# A nanobody against a Lactococcus MmcQ-like protein

The starting design was a 125-residue nanobody set against an MmcQ-like protein from Lactococcus, whose sequence here may represent a single domain. All structures and outcomes described are computed predictions, and none comes from an experiment.

Target sequence: MIALIFEKNGQLMIDLKLKPEHGDEVRIYDGVFPGYHMNKTHWNTVVVNNTNLPYDGLIKMIEESNMLTTK

Starting nanobody: EVQLVESGGGLVEAGGSLRLSCVASGLTNRNYLMAWFRQVPGQEREFVSHISKSFQIPYYADSVKGRFTISRDNAKNAMYLQMNELKPDDTAVYYCAAGPPRLVRAGNLWGYAFWGQGTQVTVSS

Predicted starting complex, target first:
């Protein structure tokens, strides 16, 4: 599963899998948290419509999640 | 030992361009966010831009967005700032900084463990 998309408190959220050290890089932004539904070591939650994560950053998270979750 | 050395500052007319460089030593095997800050004498340091190591995600202060471009060459342990459409208000000492991502918040001054000595940029009208 490349991504888990869900709603919490009226906000759209996406869980994405990253290498742990890459998770450290993206969690510097508002609206990016350790994974809500998944293991917190690898999964990260983005509040898609309430974050200062640059769009480029979200794309790179999706690309890495695809790489880590598919063979 | 981590050392950061900036270069590329100078005097330029308004509307002109400069390219700043920062070469780091001691960071080769470390995951560090690298950033540019600037300071006018008598004022607090101001965030300009940062870039992450692995994803190389750039992030900019609103005052420079669209005019400045940050980049990073991990093989050379170097970071660059291409500054276009320079304005007199961009006049400052520009500092290179590095810090571990877990201690840093985007756009914030805090969490940077290492700082360079700075390079002067002067934009004349």
């Amino acid at each position: 599963m490349i991504a888990l998309i869900f709603e919490k408190n009226g906000q759209l959220m996406i869980d994405l899998k990253l290498k742990p050290e890459h998770g450290d890089e993206v969690r510097i932004y508002d609206g990016v948290f350790p994974g809500y539904h998944m293991n917190k070591t690898h999964w990260n939650t983005v509040v898609v419509n309430n974050t200062n994560l640059p769009y480029d950053g979200l794309i790179k998270m999706i690309e890495e999640s695809n790489m880590l979750t598919t063979k | 030992e981590v050392q950061l050395v900036e270069s590329g500052g100078g005097l330029v007319e308004a509307g002109g361009s400069l390219r700043l460089s920062c070469v780091a030593s001691g960071l080769t095997n470390r995951n560090y966010l690298m950033a540019w800050f600037r300071q006018v004498p008598g004022q607090e340091r101001e965030f300009v831009s940062h870039i992450s190591k692995s994803f190389q995600i750039p992030y900019y202060a609103d005052s420079v967005k669209g005019r400045f471009t940050i980049s990073r060459d991990n093989a050379k342990n170097a970071m660059y700032l291409q500054m276009n459409e320079l304005k007199p208000d961009d006049t400052a000492v520009y500092y290179c900084a590095a810090g571990p991502p877990r201690l840093v918040r985007a756009g914030n001054l805090w969490g940077y463990a290492f700082w360079g000595q700075g390079t002067q940029v002067t934009v004349s009208s």

With residues numbered sequentially along each chain, the site comprised the target's helical stretches around E21 to I28 and G57 to E64, together with nearby loops. The nanobody's CDR2 spanned both stretches: S52 and S54 hydrogen-bonded to the target's E25, F55 lay between the helices, and H50, I57 and Y59 covered a patch formed by the target's Y29, P54 and G57. In CDR1, N31 reached the target's E21 and L33 its I28. In CDR3, P101, R105 and A106 followed the target from D24 to D30.

Each trial made one edit to the nanobody and was compared with the baseline, the best design up to that point.

## Trial 1: S52->R

With S52->R in CDR2, the modelled interface deteriorated sharply. Serine had rested against the target's E25 and hydrogen-bonded to it, whereas the variant could not be placed with confidence. Arginine complements glutamate in charge, but it was probably too long for this close approach.

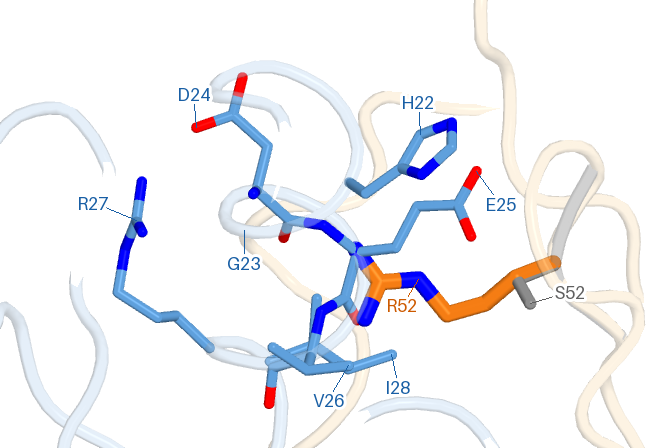
S52->R laid onto the baseline pose near the target's E25, with the old side chain gray, the new one orange and target residues blue. Dashes in these pictures mark polar contacts in a single prediction; the text goes by what most predictions agree on, which may be fewer bonds.

## Trial 2: R105->K

R105->K in CDR3 left predicted affinity about the same. Arginine had formed a salt bridge with the target's D30 and a hydrogen bond to the backbone of its R27. Lysine kept only the salt bridge, suggesting that the charge mattered more. The baseline retained arginine.

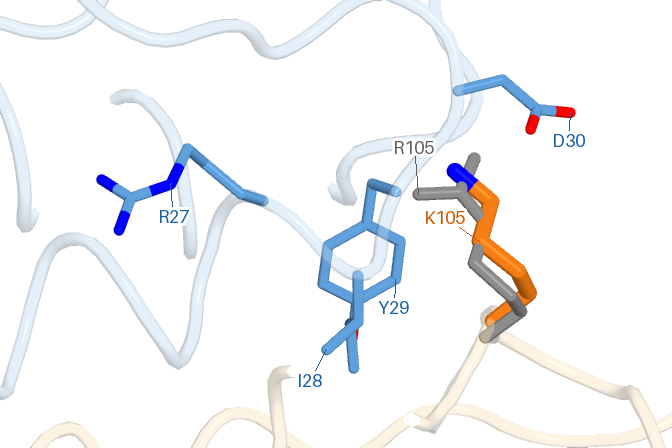
R105->K beside the target's R27, I28, Y29 and D30.

## Trial 3: Y59->P

The predicted effect of Y59->P in CDR2 was strongly negative. Tyrosine had lain against the target's Y29 and P54, and with proline no reliable pose emerged. The edit removed a broad aromatic surface and may also have distorted the backbone.

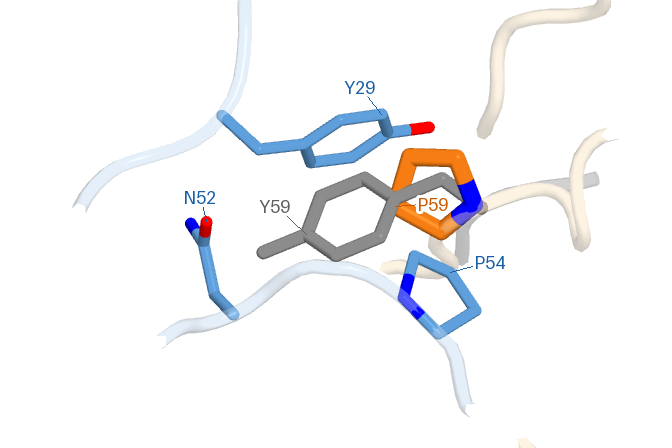
Y59->P superimposed on the baseline pose, with the target's Y29, N52 and P54.

## Trial 4: A106->E

A106->E in CDR3 was expected to reduce affinity greatly. Alanine had nestled against the target's I28 and Y29, close enough for a backbone-to-backbone hydrogen bond with I28. Glutamate made no lasting contact with the target, probably being too large and polar for that spot.

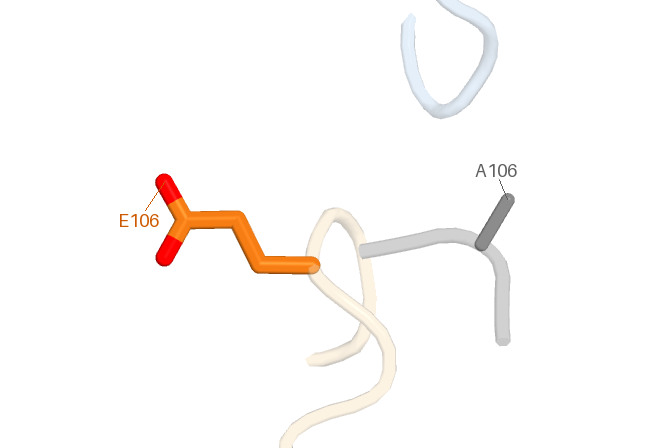
A106->E, with the old binder laid onto the new pose and no target residue near enough to draw.

## Trial 5: R105->Y

The R105->Y variant was predicted to bind far more weakly, and its placement was uncertain. Tyrosine can donate a hydrogen bond, but it has no positive charge to replace arginine's salt bridge with the target's D30.

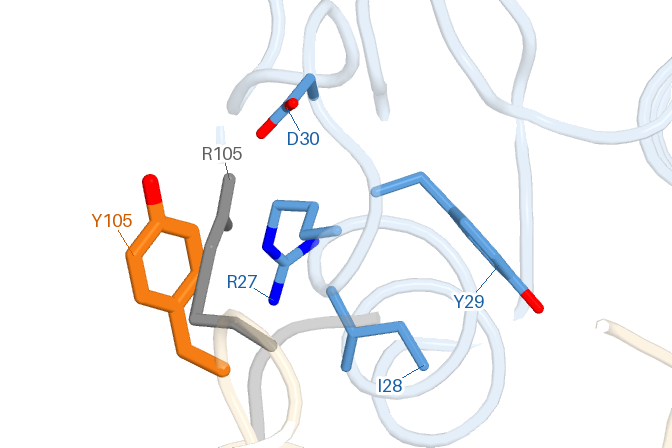
R105->Y with the target's R27 through D30.

## Trial 6: F55->N

F55->N in CDR2 caused a severe deterioration of the modelled interface. Phenylalanine had fitted among the target's L18, H22, V26, K60 and E64, while its backbone hydrogen-bonded to E25 and K60. Asparagine gave no dependable pose. A small polar amide was presumably a poor match for a pocket lined by hydrophobic groups and the carbon stems of charged residues.

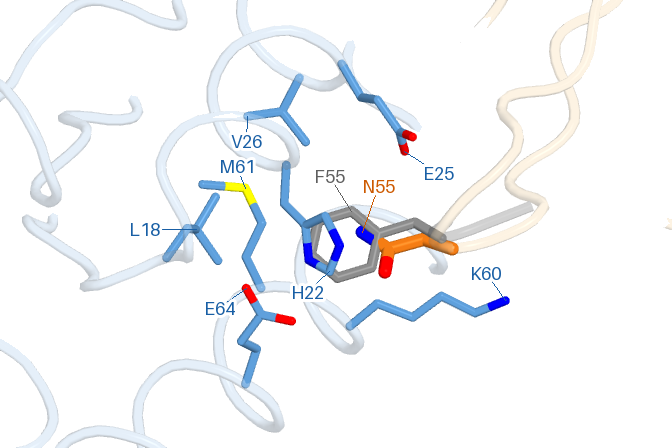
F55->N overlaid on the baseline pose among the target's L18, H22, V26, K60 and E64.

## Trial 7: R105->P

For R105->P, the predicted effect was heavily negative. No convincing complex was found. Proline lacks the reach and charge with which arginine had engaged the target's R27 and D30, and it may also have constrained CDR3.

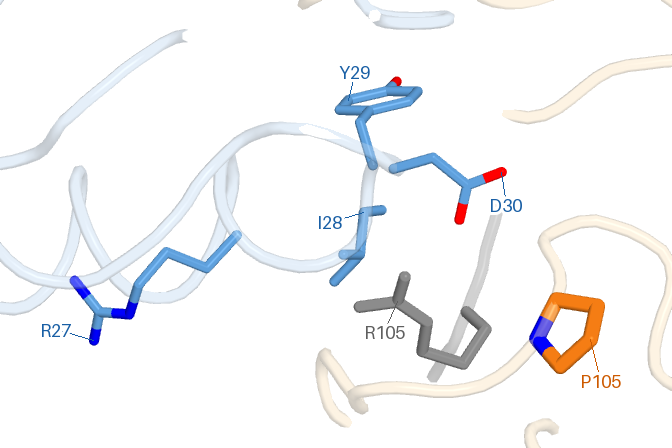
R105->P near the target's R27 and D30.

## Trial 8: N31->P

N31->P in CDR1 had an essentially neutral predicted effect and was not carried forward. Asparagine's hydrogen bond to the backbone of the target's E21 disappeared, and proline made no consistent contact. Meanwhile the nanobody's K53 gained a backbone hydrogen bond to the target's E25. Either the original bond contributed little or the new one offset its loss.

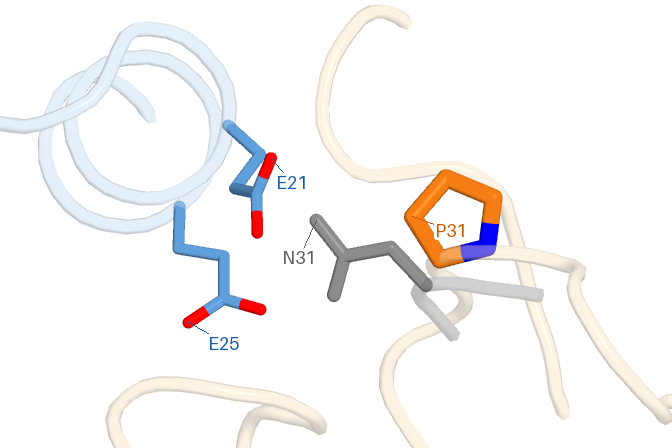
N31->P with the target's E21 and E25.

## Trial 9: F55->G

With F55->G, the nanobody was predicted to bind much more weakly and had no well-defined pose. Glycine could in principle keep the backbone hydrogen bonds, but left nothing to fill the pocket by the target's L18 and V26. Together with the asparagine result, this pointed to the ring as an anchor.

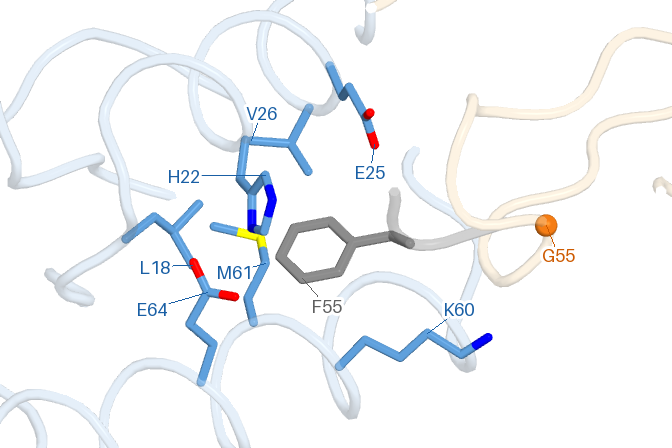
F55->G placed on the baseline pose near the target's L18, H22, V26 and K60.

## Trial 10: V104->I

The modelled interface was practically unchanged by V104->I in CDR3. Both side chains merely grazed the target's I28, so the extra carbon apparently found nothing useful to cover. Valine stayed.

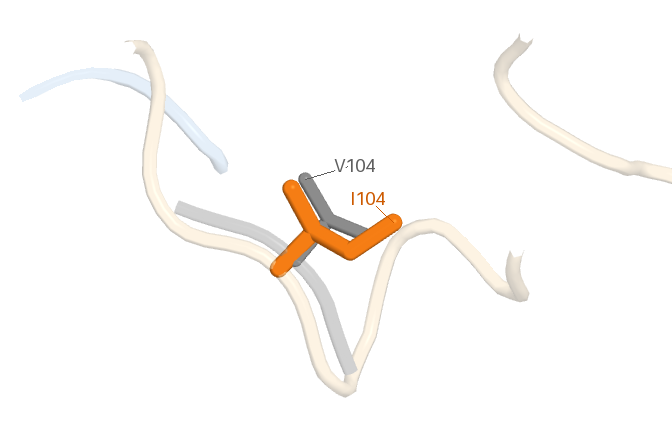
V104->I, with no target residue close enough to be drawn.

## Trial 11: R105->S

R105->S was expected to reduce affinity substantially. The variant found no trustworthy position on the target. Serine is polar but short and neutral, and could hardly stand in for arginine opposite the target's D30.

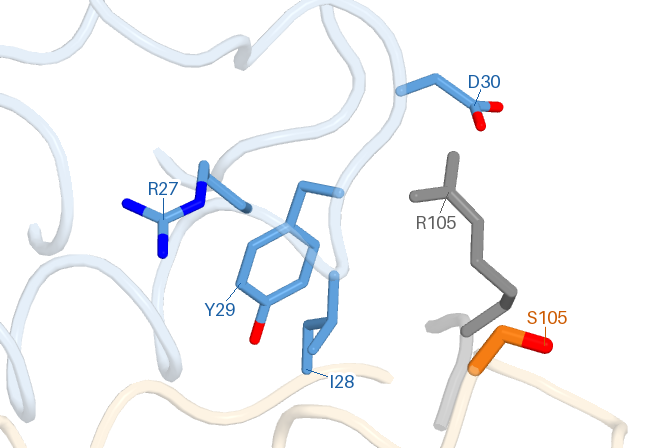
R105->S alongside the target's R27, I28, Y29 and D30.

## Trial 12: Q56->K

Q56->K in CDR2 made no appreciable difference to predicted binding. Glutamine and lysine each only brushed the target's K60, probably too loosely for the like charges to matter. The baseline kept glutamine.

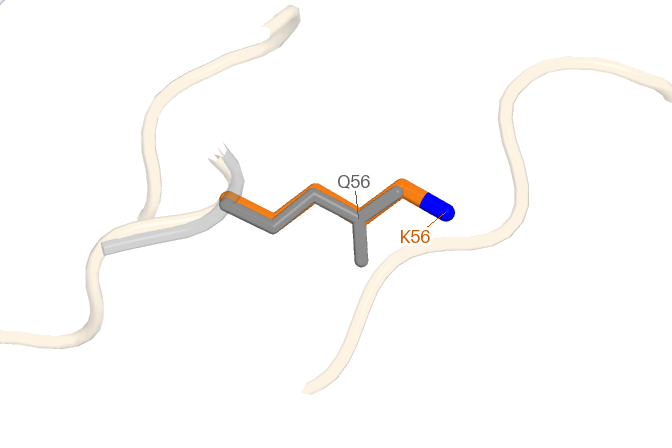
Q56->K, with no target residue within drawing range.

## Trial 13: W110->D

With W110->D in CDR3, the modelled interface improved, and the variant became the baseline. Neither tryptophan nor aspartate made steady contact with the target, so the contacts did not explain the gain. An indirect effect on loop shape or overall charge was possible.

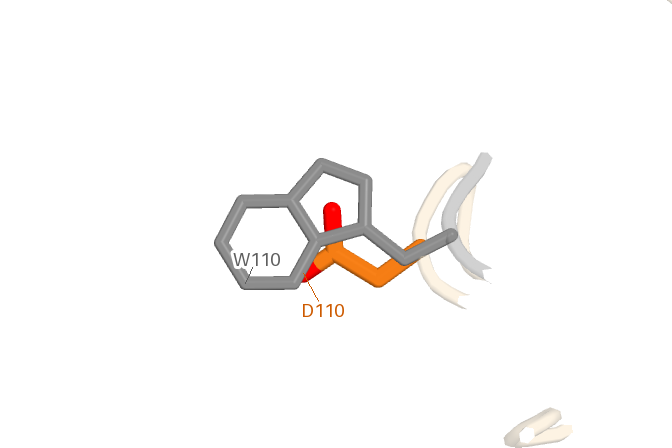
W110->D, with no target residue lying near enough to show.

## Trial 14: R105->Q

On the new baseline, R105->Q had a strongly negative predicted effect. Glutamine lost arginine's links to the target's R27 and D30 and formed no stable replacement. The nanobody's A106 also lost its hydrogen bond and packing with the target's I28, and its Y59 left the target's P54, although its I57 gained contact with Y29. Since only lysine had substituted for arginine, a positive charge seemed to help hold this part of the interface in place.

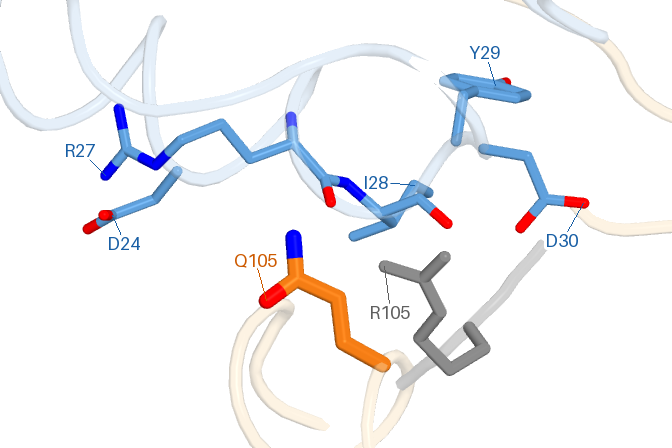
R105->Q with the target's D24 and R27 through D30.

## Trial 15: S54->H

S54->H in CDR2 was expected to enhance affinity, and it joined W110->D in the baseline. Serine had touched the target's H22 and hydrogen-bonded to E25 through both side chain and backbone. Histidine gave up the side-chain bond but kept the backbone bond and the H22 contact, while also lying against E25 and hydrogen-bonding to the target's E21.

Nearby, the nanobody's K53 gained a backbone hydrogen bond to E25, and its F55 reached the target's M61. The larger polar ring probably covered this acidic helix face better, and may have seated CDR2 more snugly.

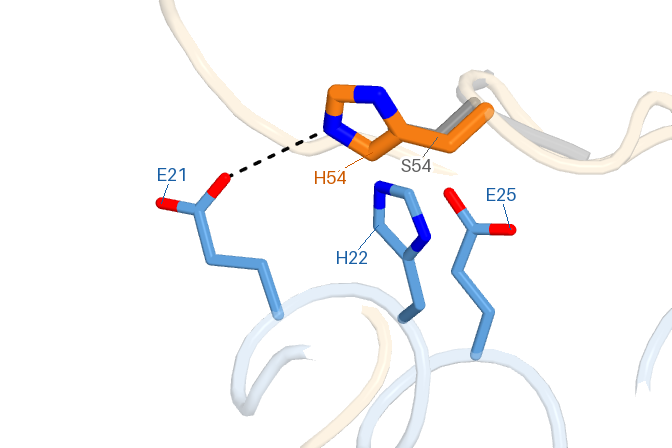
S54->H beside the target's E21, H22 and E25.

## Trial 16: Y59->E

The modelled interface deteriorated greatly with Y59->E. In this baseline, tyrosine contacted the target's Y29 and P54 and also hydrogen-bonded to its N52. Glutamate touched and hydrogen-bonded to Y29 alone. The nanobody's L33 and H50 lost their packing on the target's I28 and Y29, respectively, and A106 lost its backbone bond to I28.

New contacts from the nanobody's H54 to the target's H22, and from I57 to Y29, did not compensate. A carboxylate was apparently no substitute for a ring spanning this patch.

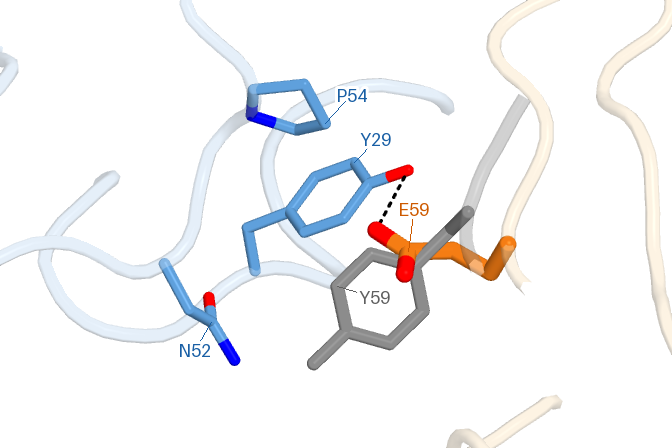
Y59->E with the target's Y29, N52 and P54.

## Trial 17: A106->L

The A106->L variant was predicted to bind more weakly. Leucine still touched the target's Y29 but lost alanine's packing and backbone bond with I28. The nanobody's H50 gained a hydrogen bond to Y29, but its R105 lost the salt bridge to the target's D30 and its Y59 parted from P54. As with glutamate, added bulk probably kept the two backbones apart.

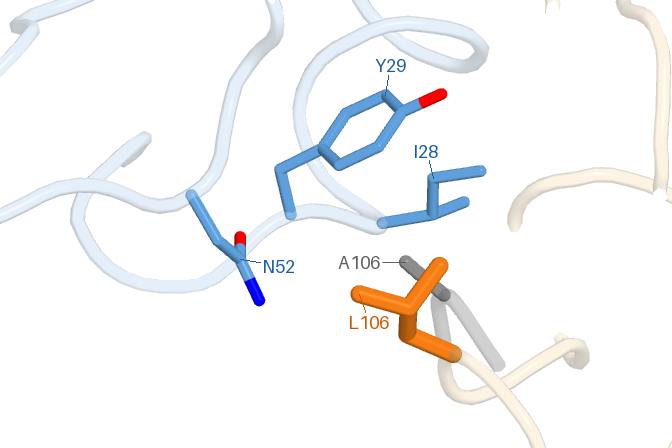
A106->L near the target's I28, Y29 and N52.

## Trial 18: Y59->R

Y59->R was expected to reduce affinity by a wide margin. Arginine stayed against the target's Y29 but lost P54 and N52. Although the nanobody's H54 and I57 gained the same contacts as with Y59->E, its H50 lost the target's Y29, F55 lost M61, and R105 lost the salt bridge to D30. With both charges and proline faring poorly, tyrosine's shape and hydroxyl seemed to be what suited this position.

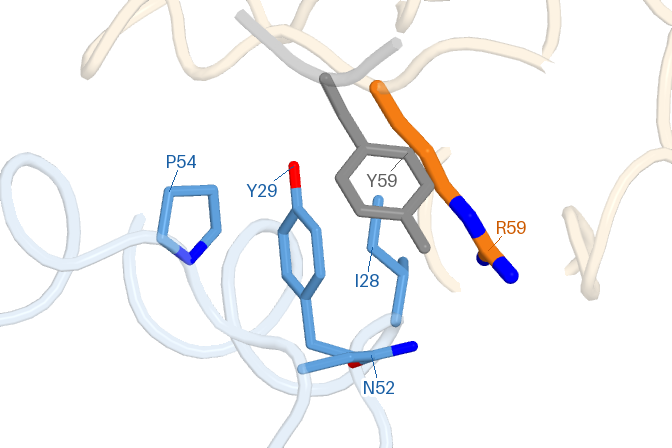
Y59->R with the target's I28, Y29, N52 and P54.

## The resulting design

The best design carried W110->D and S54->H. It was predicted to bind far more tightly than the start, with moderate confidence in the modelled interface. Its R102 also formed a salt bridge with the target's D24, while lying close to the like-charged R27.

Final nanobody: EVQLVESGGGLVEAGGSLRLSCVASGLTNRNYLMAWFRQVPGQEREFVSHISKHFQIPYYADSVKGRFTISRDNAKNAMYLQMNELKPDDTAVYYCAAGPPRLVRAGNLDGYAFWGQGTQVTVSS

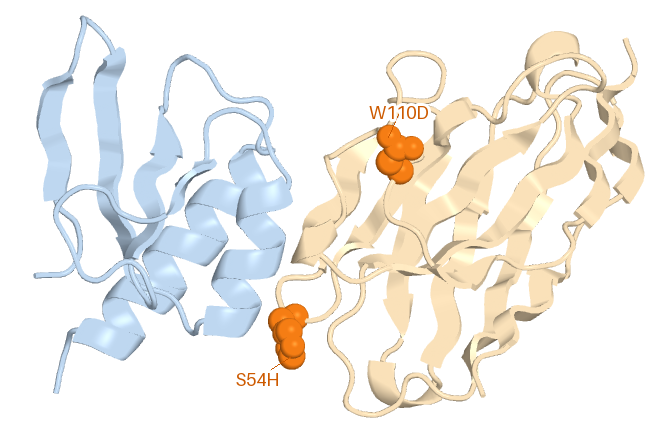
The whole final complex, with the target pale blue, the nanobody pale orange and the side chains that differ from the start as orange spheres.

## What this target wants from a binder

The predictions favored a large hydrophobic ring at nanobody position 55, filling the pocket around the target's L18, V26 and M61, and tyrosine at 59, spanning the target's Y29, P54 and N52. They favored a long, positively charged side chain at 105, opposite the target's D30, and a small one at 106, letting the backbone meet the target's I28. Along the target's acidic helix, serine was preferred to arginine at 52, and histidine to serine at 54. Aspartate was preferred to tryptophan at 110, for reasons the contacts left open.

Nanobody positions 31, 56 and 104 tolerated the one substitution tried at each, without benefit. The changes to avoid, on these predictions, were crowding 52 or 106, removing the ring at 55 or 59, and neutralizing 105.